# Fitting a nanobody to the strands and loops of CopC

The site on the alphaproteobacterial copper resistance protein CopC posed a mixed chemical problem. Long, positively charged arginines and lysines lay beside nonpolar side chains and exposed backbone, so a binder had to cover greasy surface without stranding polar groups away from water.

Target sequence: MNHFLKLLTLVSFGTAVFSQALAHSDIEMTIPDNEAILEEVPETITIHMISKVRLTKVEMQYEDHPIVKIDISEYKKFQKEFTLTIETMGAGIYGIFWRALGQDGHPMNGSFTFTVIE

Starting nanobody: DVQLVESGGGLVQPGGSLRLSCAYSGSVSGIQIMGWYRQAPGKERELVAGIGNKDYAPADSTNYADSVKGRFTISRDSAKNTVYLQMNSLKPEDTAVYYCNAYTDDGSTQATYWGQGTQVTVSS

Predicted structure:
């Protein structure tokens, strides 16, 4: 009951976040994939945009910990691909939130999640 | 809000030069990136040049469209709250309305602001 009900609740929350991200995303793909389930914490994440953008902010939240900024200082050009080093926090749910300026001069944002098991 | 006022457009012969100015005012502390964009008749608006705020690393980073590299220079005078576009060696294909843009992020909300535009015409 408790594990099954918690799993259903988590899927519901994940679905809502996933739907919202897709509605506002210019993402071609991410590594890890949105809502991916992994066995090891990745040392990096990769964001592939559909069009060139200038990345302006990336934040990470591990579980209910305070949100932390990810270093993007090396990315100062409009480009499609960004590979970022993240702090490894262990098993759990990771949320990534990003902001950018599009090459057409409009603001952009999105998010994705992944889960690390044991 | 941020207000942007462009000036310095005009009619110039091929090979000539113009300097565009964009005076910015209002809630300016959140400006992270300013830029020049242009739109020719029947074409999409495109980036010409951008400049980052020195409070964001790397300081004063610039970006240029390939078509203007070596001919155009973006710069900022923070004491005058003004961004400039020096346009040298102008070509007929540079003819467009030039727009100033500011990208802001105050921690909670990001936004972009546009000026009204200034016409640049390069013609014999």
């Amino acid at each position: 009951m408790n594990h099954f009900l918690k799993l259903l609740t988590l899927v519901s929350f994940g679905t809502a976040v996933f739907s919202q991200a897709l509605a506002h995303s210019d993402i071609e793909m991410t590594i890890p994939d949105n809502e991916a389930i992994l066995e090891e914490v990745p040392e990096t994440i990769t964001i592939h945009m559909i069009s060139k953008v200038r990345l302006t902010k990336v934040e990470m939240q591990y579980e209910d910990h305070p949100i932390v900024k990810i270093d993007i200082s090396e990315y100062k050009k409009f480009q499609k691909e960004f590979t970022l080093t993240i702090e490894t926090m262990g098993a759990g749910i990771y949320g990534i939130f990003w902001r950018a300026l599009g090459q057409d001069g409009h603001p952009m944002n999105g998010s994705f999640t992944f889960t690390v098991i044991e | 809000d941020v207000q942007l006022v462009e000036s310095g457009g005009g009619l110039v012969q091929p090979g000539g030069s113009l300097r565009l100015s964009c005076a910015y005012s209002g809630s300016v502390s959140g400006i992270q990136i300013m830029g020049w964009y242009r739109q020719a008749p029947g074409k999409e608006r495109e980036l010409v040049a951008g400049i980052g705020n020195k409070d964001y690393a790397p300081a004063d980073s610039t970006n240029y469209a390939d078509s203007v590299k070596g001919r155009f220079t973006i710069s900022r005078d923070s004491a005058k709250n003004t961004v400039y576009l020096q346009m040298n060696s102008l070509k007929p294909e540079d003819t467009a309305v030039y727009y100033c843009n500011a990208y802001t992020d105050d921690g909670s909300t990001q936004a972009t602001y546009w000026g009204q535009g200034t016409q640049v015409t390069v013609s014999s």

All structures and binding effects here were computed, and experiments might show otherwise. Numbering runs sequentially along each chain, without an antibody scheme.

At the start, the nanobody's CDR3 lay along target residues Arg99 to Met108 and reached across to CopC's Thr56 and Lys57. CDR1 touched target Arg54, while CDR2 and the framework met the loop around target Lys76. Each variant was made from the template, the best design up to that point.

## 1. Q32K and T109S

Together, Q32K and T109S were a predicted setback. In CDR1, Gln32 had grazed target Thr56, and lysine found no lasting partner. In CDR3, serine brushed target Arg99 much as threonine had. Neither local change explained the result, though elsewhere binder Asn101 and Thr112 lost hydrogen bonds to the backbone of target Gly105.

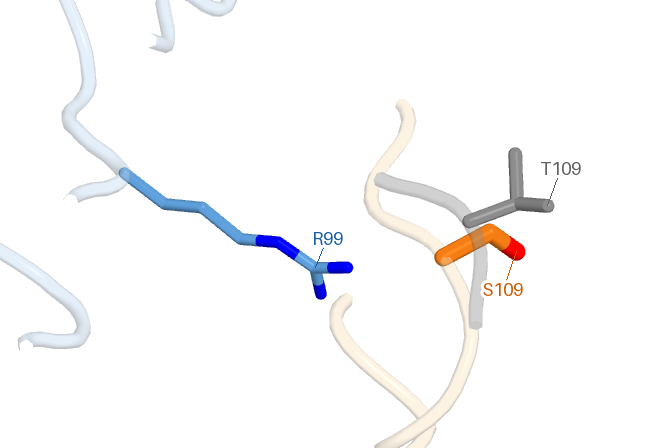
T109S beside target Arg99, with the old side chain gray, the new one orange and the target blue. Each close-up shows one of several predicted models, with close polar atoms joined by dashes; a bond that most other predictions lack is treated as absent in the text.

## 2. G52D and P58T

With G52D and P58T, both in CDR2, the modelled hold became tighter. Gly52 had scarcely reached target Arg54, whereas aspartate formed a salt bridge with it. Thr58 gave up proline's contact with target Lys76, and the framework gained three hydrogen bonds. Charge pairing seemed the likeliest benefit, although the swaps were not separated. This variant became the template.

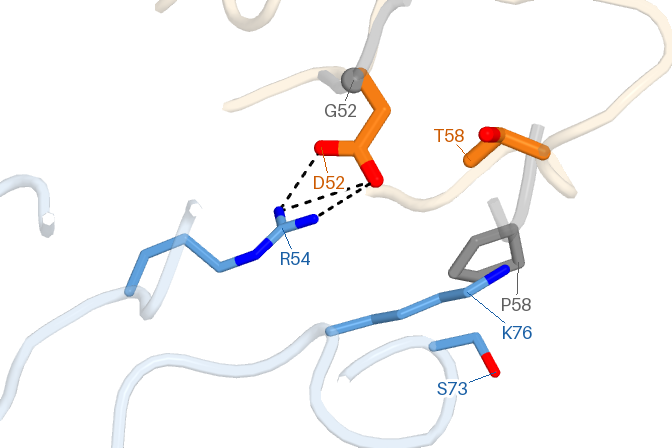
G52D and P58T with target Arg54, Ser73 and Lys76.

## 3. S108Q and Q110Y

Once S108Q and Q110Y were made in CDR3, binding was expected to be poorer. Gln108 kept the backbone hydrogen bond to target Arg99. Tyr110 traded glutamine's bond to the backbone of target Met108 for one to neighboring Asn109, and lay against both. These broader contacts did not account for the decline.

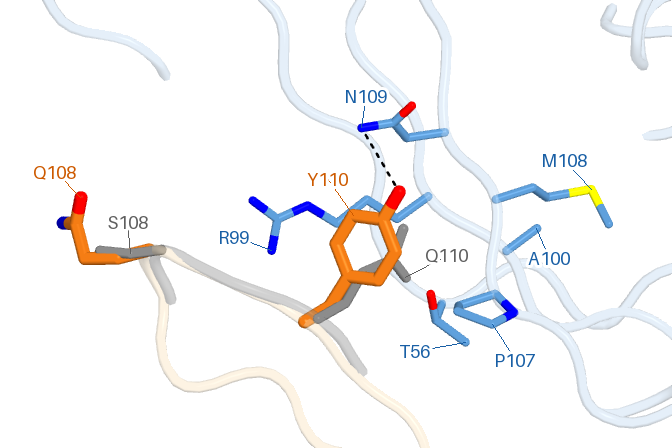
Q110Y and S108Q near target Arg99, Pro107, Met108 and Asn109.

## 4. Q32N and Y103I

The model said Q32N and Y103I greatly weakened the interface. In CDR3, Tyr103 had hydrogen-bonded to target Thr56 and rested against it and Leu101, while binder Gln32 was peripheral. Isoleucine has neither ring nor hydroxyl, a plausible cause, but the complex was too uncertain for new contacts to be read.

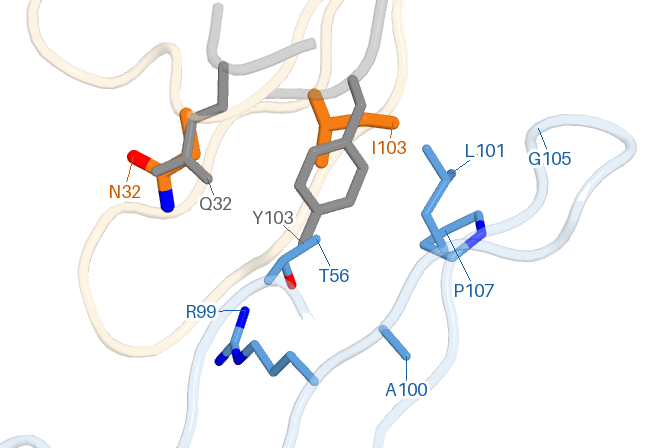
Y103I and Q32N with target Thr56, Leu101 and Pro107.

## 5. D52W and Q110M

D52W with Q110M amounted to a large predicted setback. Trp52 leaned on target Arg54 but could not replace the salt bridge. Met110 lost glutamine's hydrogen bond while extending its packing to target Met108 and Asn109. Two framework hydrogen bonds also disappeared. Exchanging a small acid for a bulky ring may have been the greater cost.

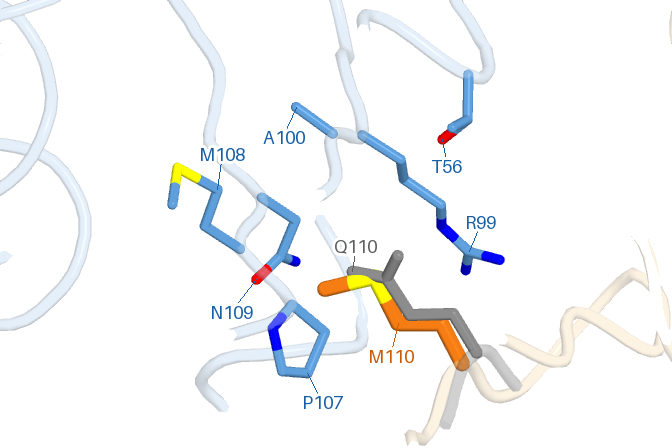
Q110M beside target Arg99, Pro107, Met108 and Asn109.

## 6. T58P and Q110I

The swaps T58P and Q110I made the computed hold tighter. The restored Pro58 had no stable contact. Ile110 gave up the bond to target Met108's backbone but nestled against CopC's Arg99, Pro107, Met108 and Asn109, suggesting that a branched hydrocarbon suited this patch. Framework Tyr37 gained bonds to the backbone of target Gln103 and Gly105, while the framework bonds acquired in variant 2 vanished. This became the template, with Asp52 carried forward.

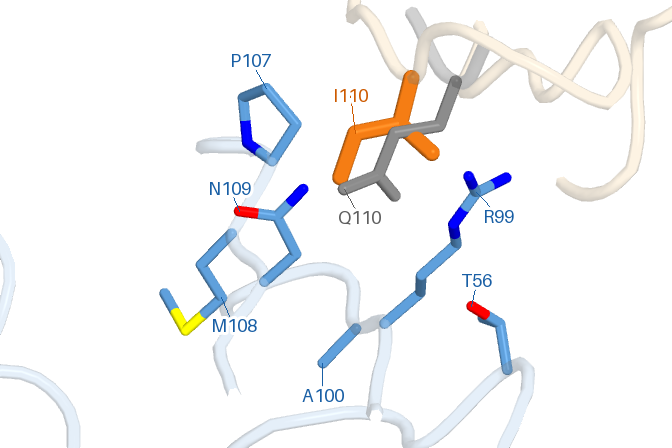
Q110I among target Arg99, Pro107, Met108 and Asn109.

## 7. I33H and D52N

With I33H and D52N in place, predicted binding was much poorer. In CDR1, Ile33 had touched both Arg54 and Leu101 of the target, but histidine kept only Leu101. Asn52 reduced the salt bridge to a hydrogen bond. Both swaps eroded contact with the same arginine, so either could have been responsible.

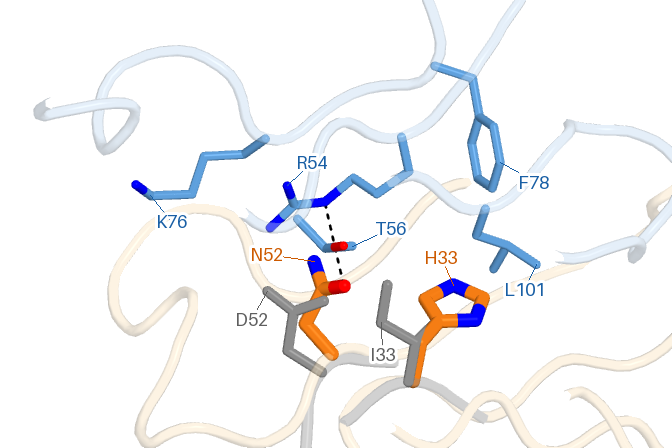
I33H and D52N around target Arg54 and Leu101.

## 8. D52G and S108F

In the model, D52G and S108F weakened the interface. Gly52 surrendered the salt bridge, and Phe108 lost serine's backbone bond to target Arg99, merely skimming that residue. Binder Ser61 picked up a hydrogen bond to target Arg54, apparently too little compensation.

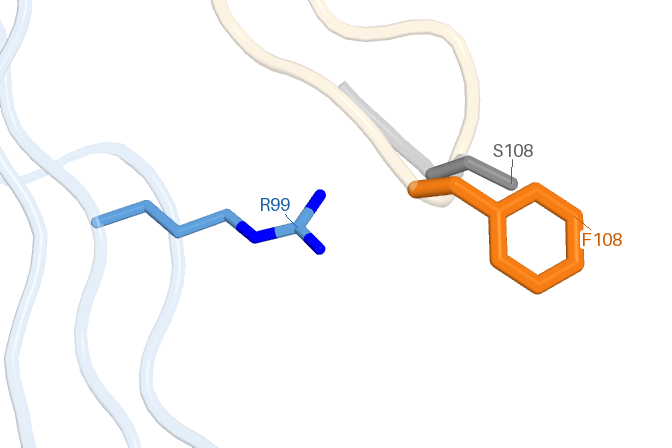
S108F next to target Arg99.

## 9. S108R and I110K

The prediction for S108R and I110K was a severe setback. Ser108 and Ile110 had both engaged target Arg99, and the swaps put two positive charges in their place. Repulsion was a reasonable inference, but no reliable binding geometry emerged to check it against.

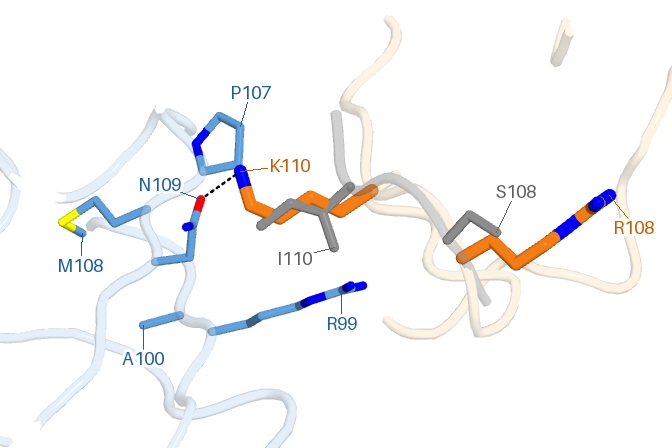
I110K and S108R with target Arg99, Pro107 and Asn109.

## 10. S108I and T112N

After S108I and T112N, the modelled grip was far looser. Ile108 made no lasting contact, losing the bond to target Arg99. Further along CDR3, Asn112 preserved threonine's contacts with target Gly105 and Pro107. Binder Tyr37 lost both hydrogen bonds and Ile33 left target Leu101, hinting at a wider shift.

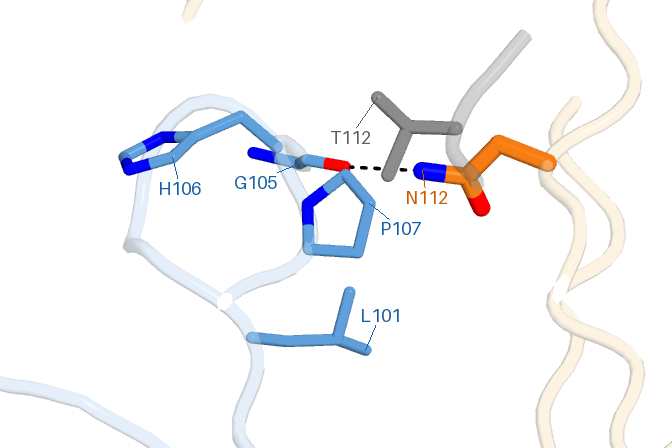
T112N near target Gly105, His106 and Pro107.

## 11. S108D and I110V

Given S108D and I110V, binding was expected to be poorer. Asp108 retained the backbone bond to target Arg99 without adding a salt bridge. Valine, one carbon smaller than isoleucine, still touched target Arg99 and Pro107 but missed Met108 and Asn109. That shorter reach may have mattered, as may the loss of binder Tyr37's hydrogen bonds.

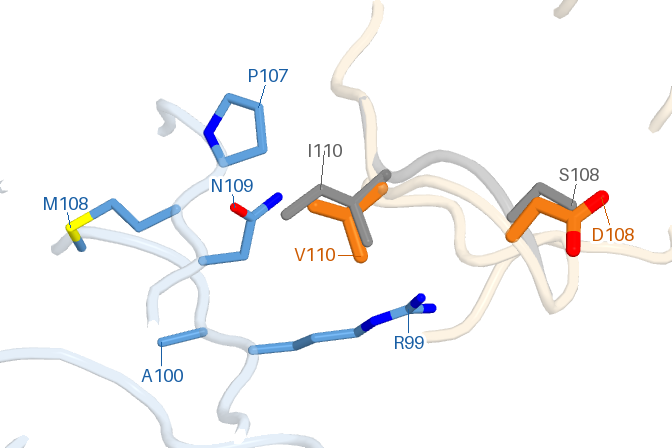
I110V and S108D beside target Arg99, Pro107, Met108 and Asn109.

## 12. Y103M and S108D

The model had Y103M and S108D weakening the interface sharply. The template's Tyr103 had contacted target Thr56, Ala100, Leu101 and Pro107, but the variant could not be placed with confidence. Since Asp108 had kept its backbone bond in variant 11, suspicion fell mainly on removing the tyrosine.

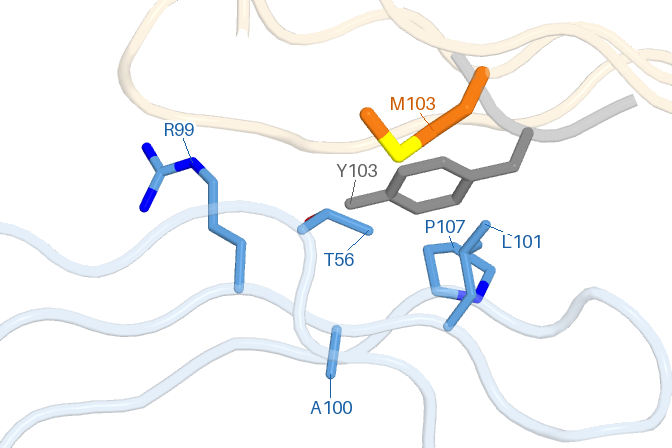
Y103M with target Thr56, Ala100, Leu101 and Pro107.

## 13. S108E and T112V

S108E with T112V came out as a roughly neutral change in predicted binding, and the template stayed. Glu108 kept the backbone bond to target Arg99, though binder Gly107 lost its own. Val112 still rested on target Pro107 but, lacking a hydroxyl, no longer bonded to Gly105. That bond seemed dispensable, unless the swaps offset each other.

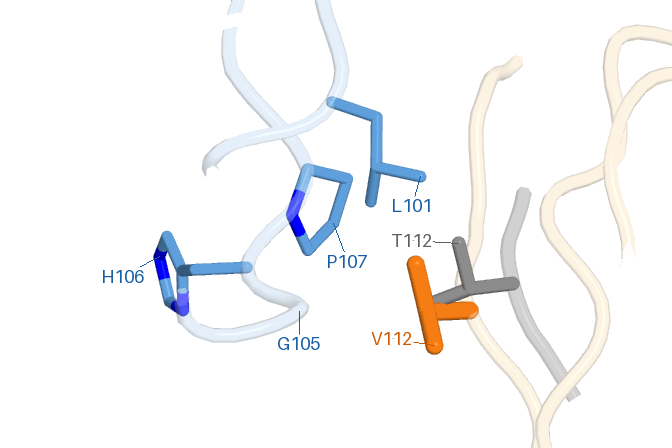
T112V near target Gly105, His106 and Pro107.

## 14. Q32T and I110Q

The effect of Q32T and I110Q was a much looser computed hold. Thr32 lost only a glancing contact with target Thr56. Gln110 recovered its bond to target Met108's backbone but ceased packing against that residue and Asn109, and binder Tyr37 lost its hydrogen bonds. Nonpolar coverage here appeared to be worth more than the polar bond.

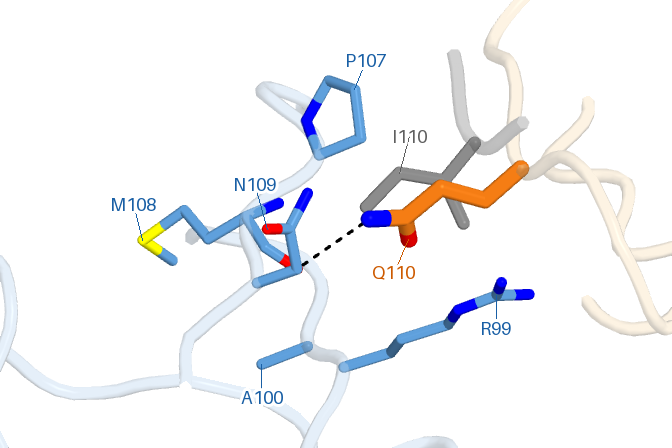
I110Q beside target Arg99, Pro107, Met108 and Asn109.

## 15. D105E and G107D

With D105E and G107D in CDR3, binding was predicted to be far poorer. Glu105 kept the salt bridges to target Lys57 and Arg99, and Asp107 kept a backbone bond to the latter. Binder Ser108 and Tyr37 lost hydrogen bonds while Asp106 gained one. A longer acid or the loss of glycine's flexibility might have strained the loop, but the contacts left the cause unclear.

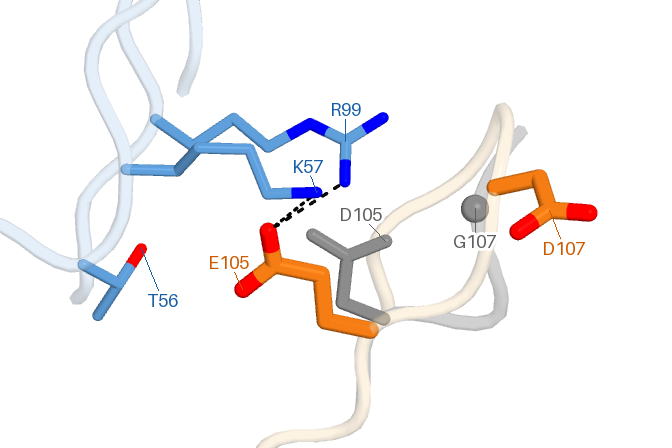
D105E and G107D with target Thr56, Lys57 and Arg99.

## 16. D52P and I110P

According to the model, D52P and I110P weakened the interface badly. Pro52 hardly reached target Arg54, ending the salt bridge, and Pro110 lost touch with target Met108. Binder Tyr37 again lost its hydrogen bonds. Proline also restricts the backbone, which may have compounded the damage.

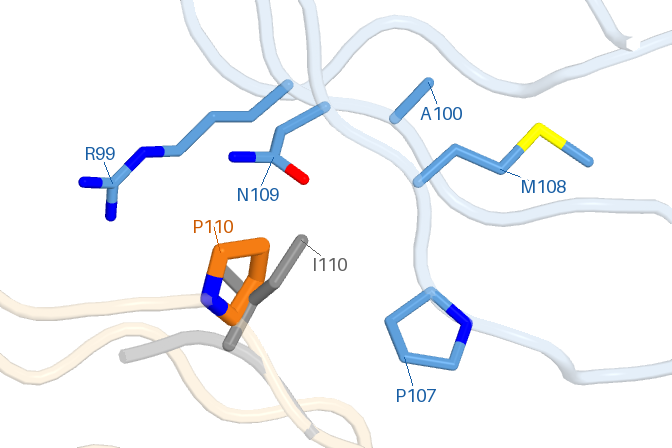
I110P among target Arg99, Pro107, Met108 and Asn109.

## 17. Y103M and S108K

Y103M and S108K were a major predicted setback. The swaps removed the ring and hydroxyl that had met target Thr56 and put a positive charge where serine had bonded to target Arg99. As with the other replacements of Tyr103, no trustworthy pose emerged.

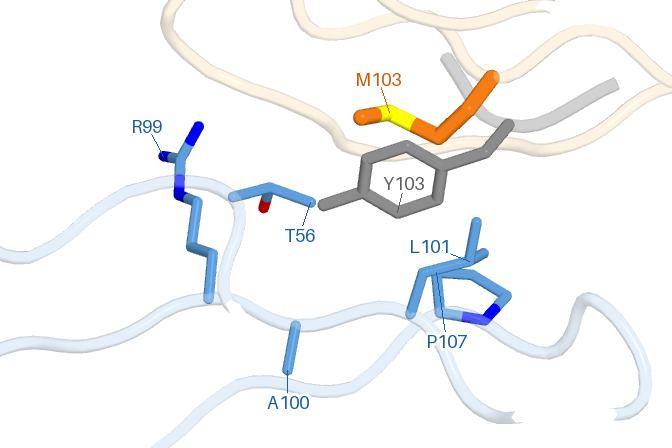
Y103M near target Thr56, Arg99, Leu101 and Pro107.

## The resulting design

Variant 6 was the best overall, with a confidently modelled interface and far better predicted binding than the start. Because position 58 had returned to proline, its net swaps were G52D and Q110I.

Final sequence: DVQLVESGGGLVQPGGSLRLSCAYSGSVSGIQIMGWYRQAPGKERELVAGIDNKDYAPADSTNYADSVKGRFTISRDSAKNTVYLQMNSLKPEDTAVYYCNAYTDDGSTIATYWGQGTQVTVSS

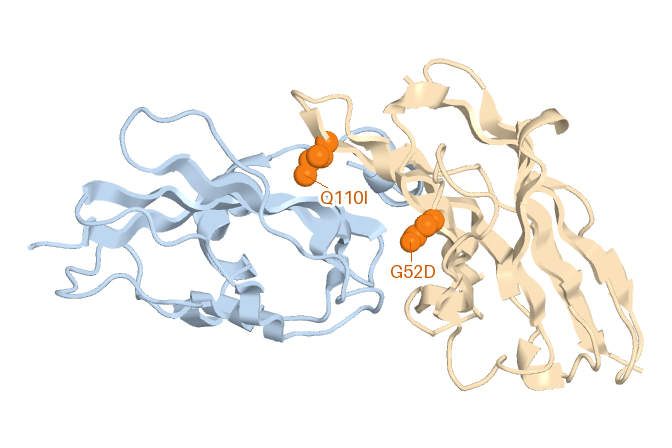
The final complex, with CopC pale blue, the nanobody pale orange and the side chains changed from the start as orange spheres.

## What CopC asked of a binder

Since swaps always came in pairs, preferences at single positions remained inferences. The predictions favored short acids facing the target's positive charges: binder Asp52 against CopC's Arg54, and binder Asp105 against its Lys57 and Arg99. They also favored the nanobody's Tyr103, with its ring over target Leu101 and Pro107 and its hydroxyl at Thr56, and the nonpolar Ile33 nearby.

At binder position 110, they preferred isoleucine spanning target Arg99, Pro107, Met108 and Asn109. Tyrosine and methionine reached the same residues in variants that fared worse, so reach alone was no guarantee. Small Gly107 and Ser108 on the binder supplied backbone bonds, framework Tyr37 bonded to the target's backbone, and binder position 112 appeared to tolerate valine.

The predictions argued against removing the binder's Tyr103 or the charge at 52, placing positive or bulky nonpolar residues at 108, shrinking 110 or making it polar, and altering Asp105 and Gly107 together.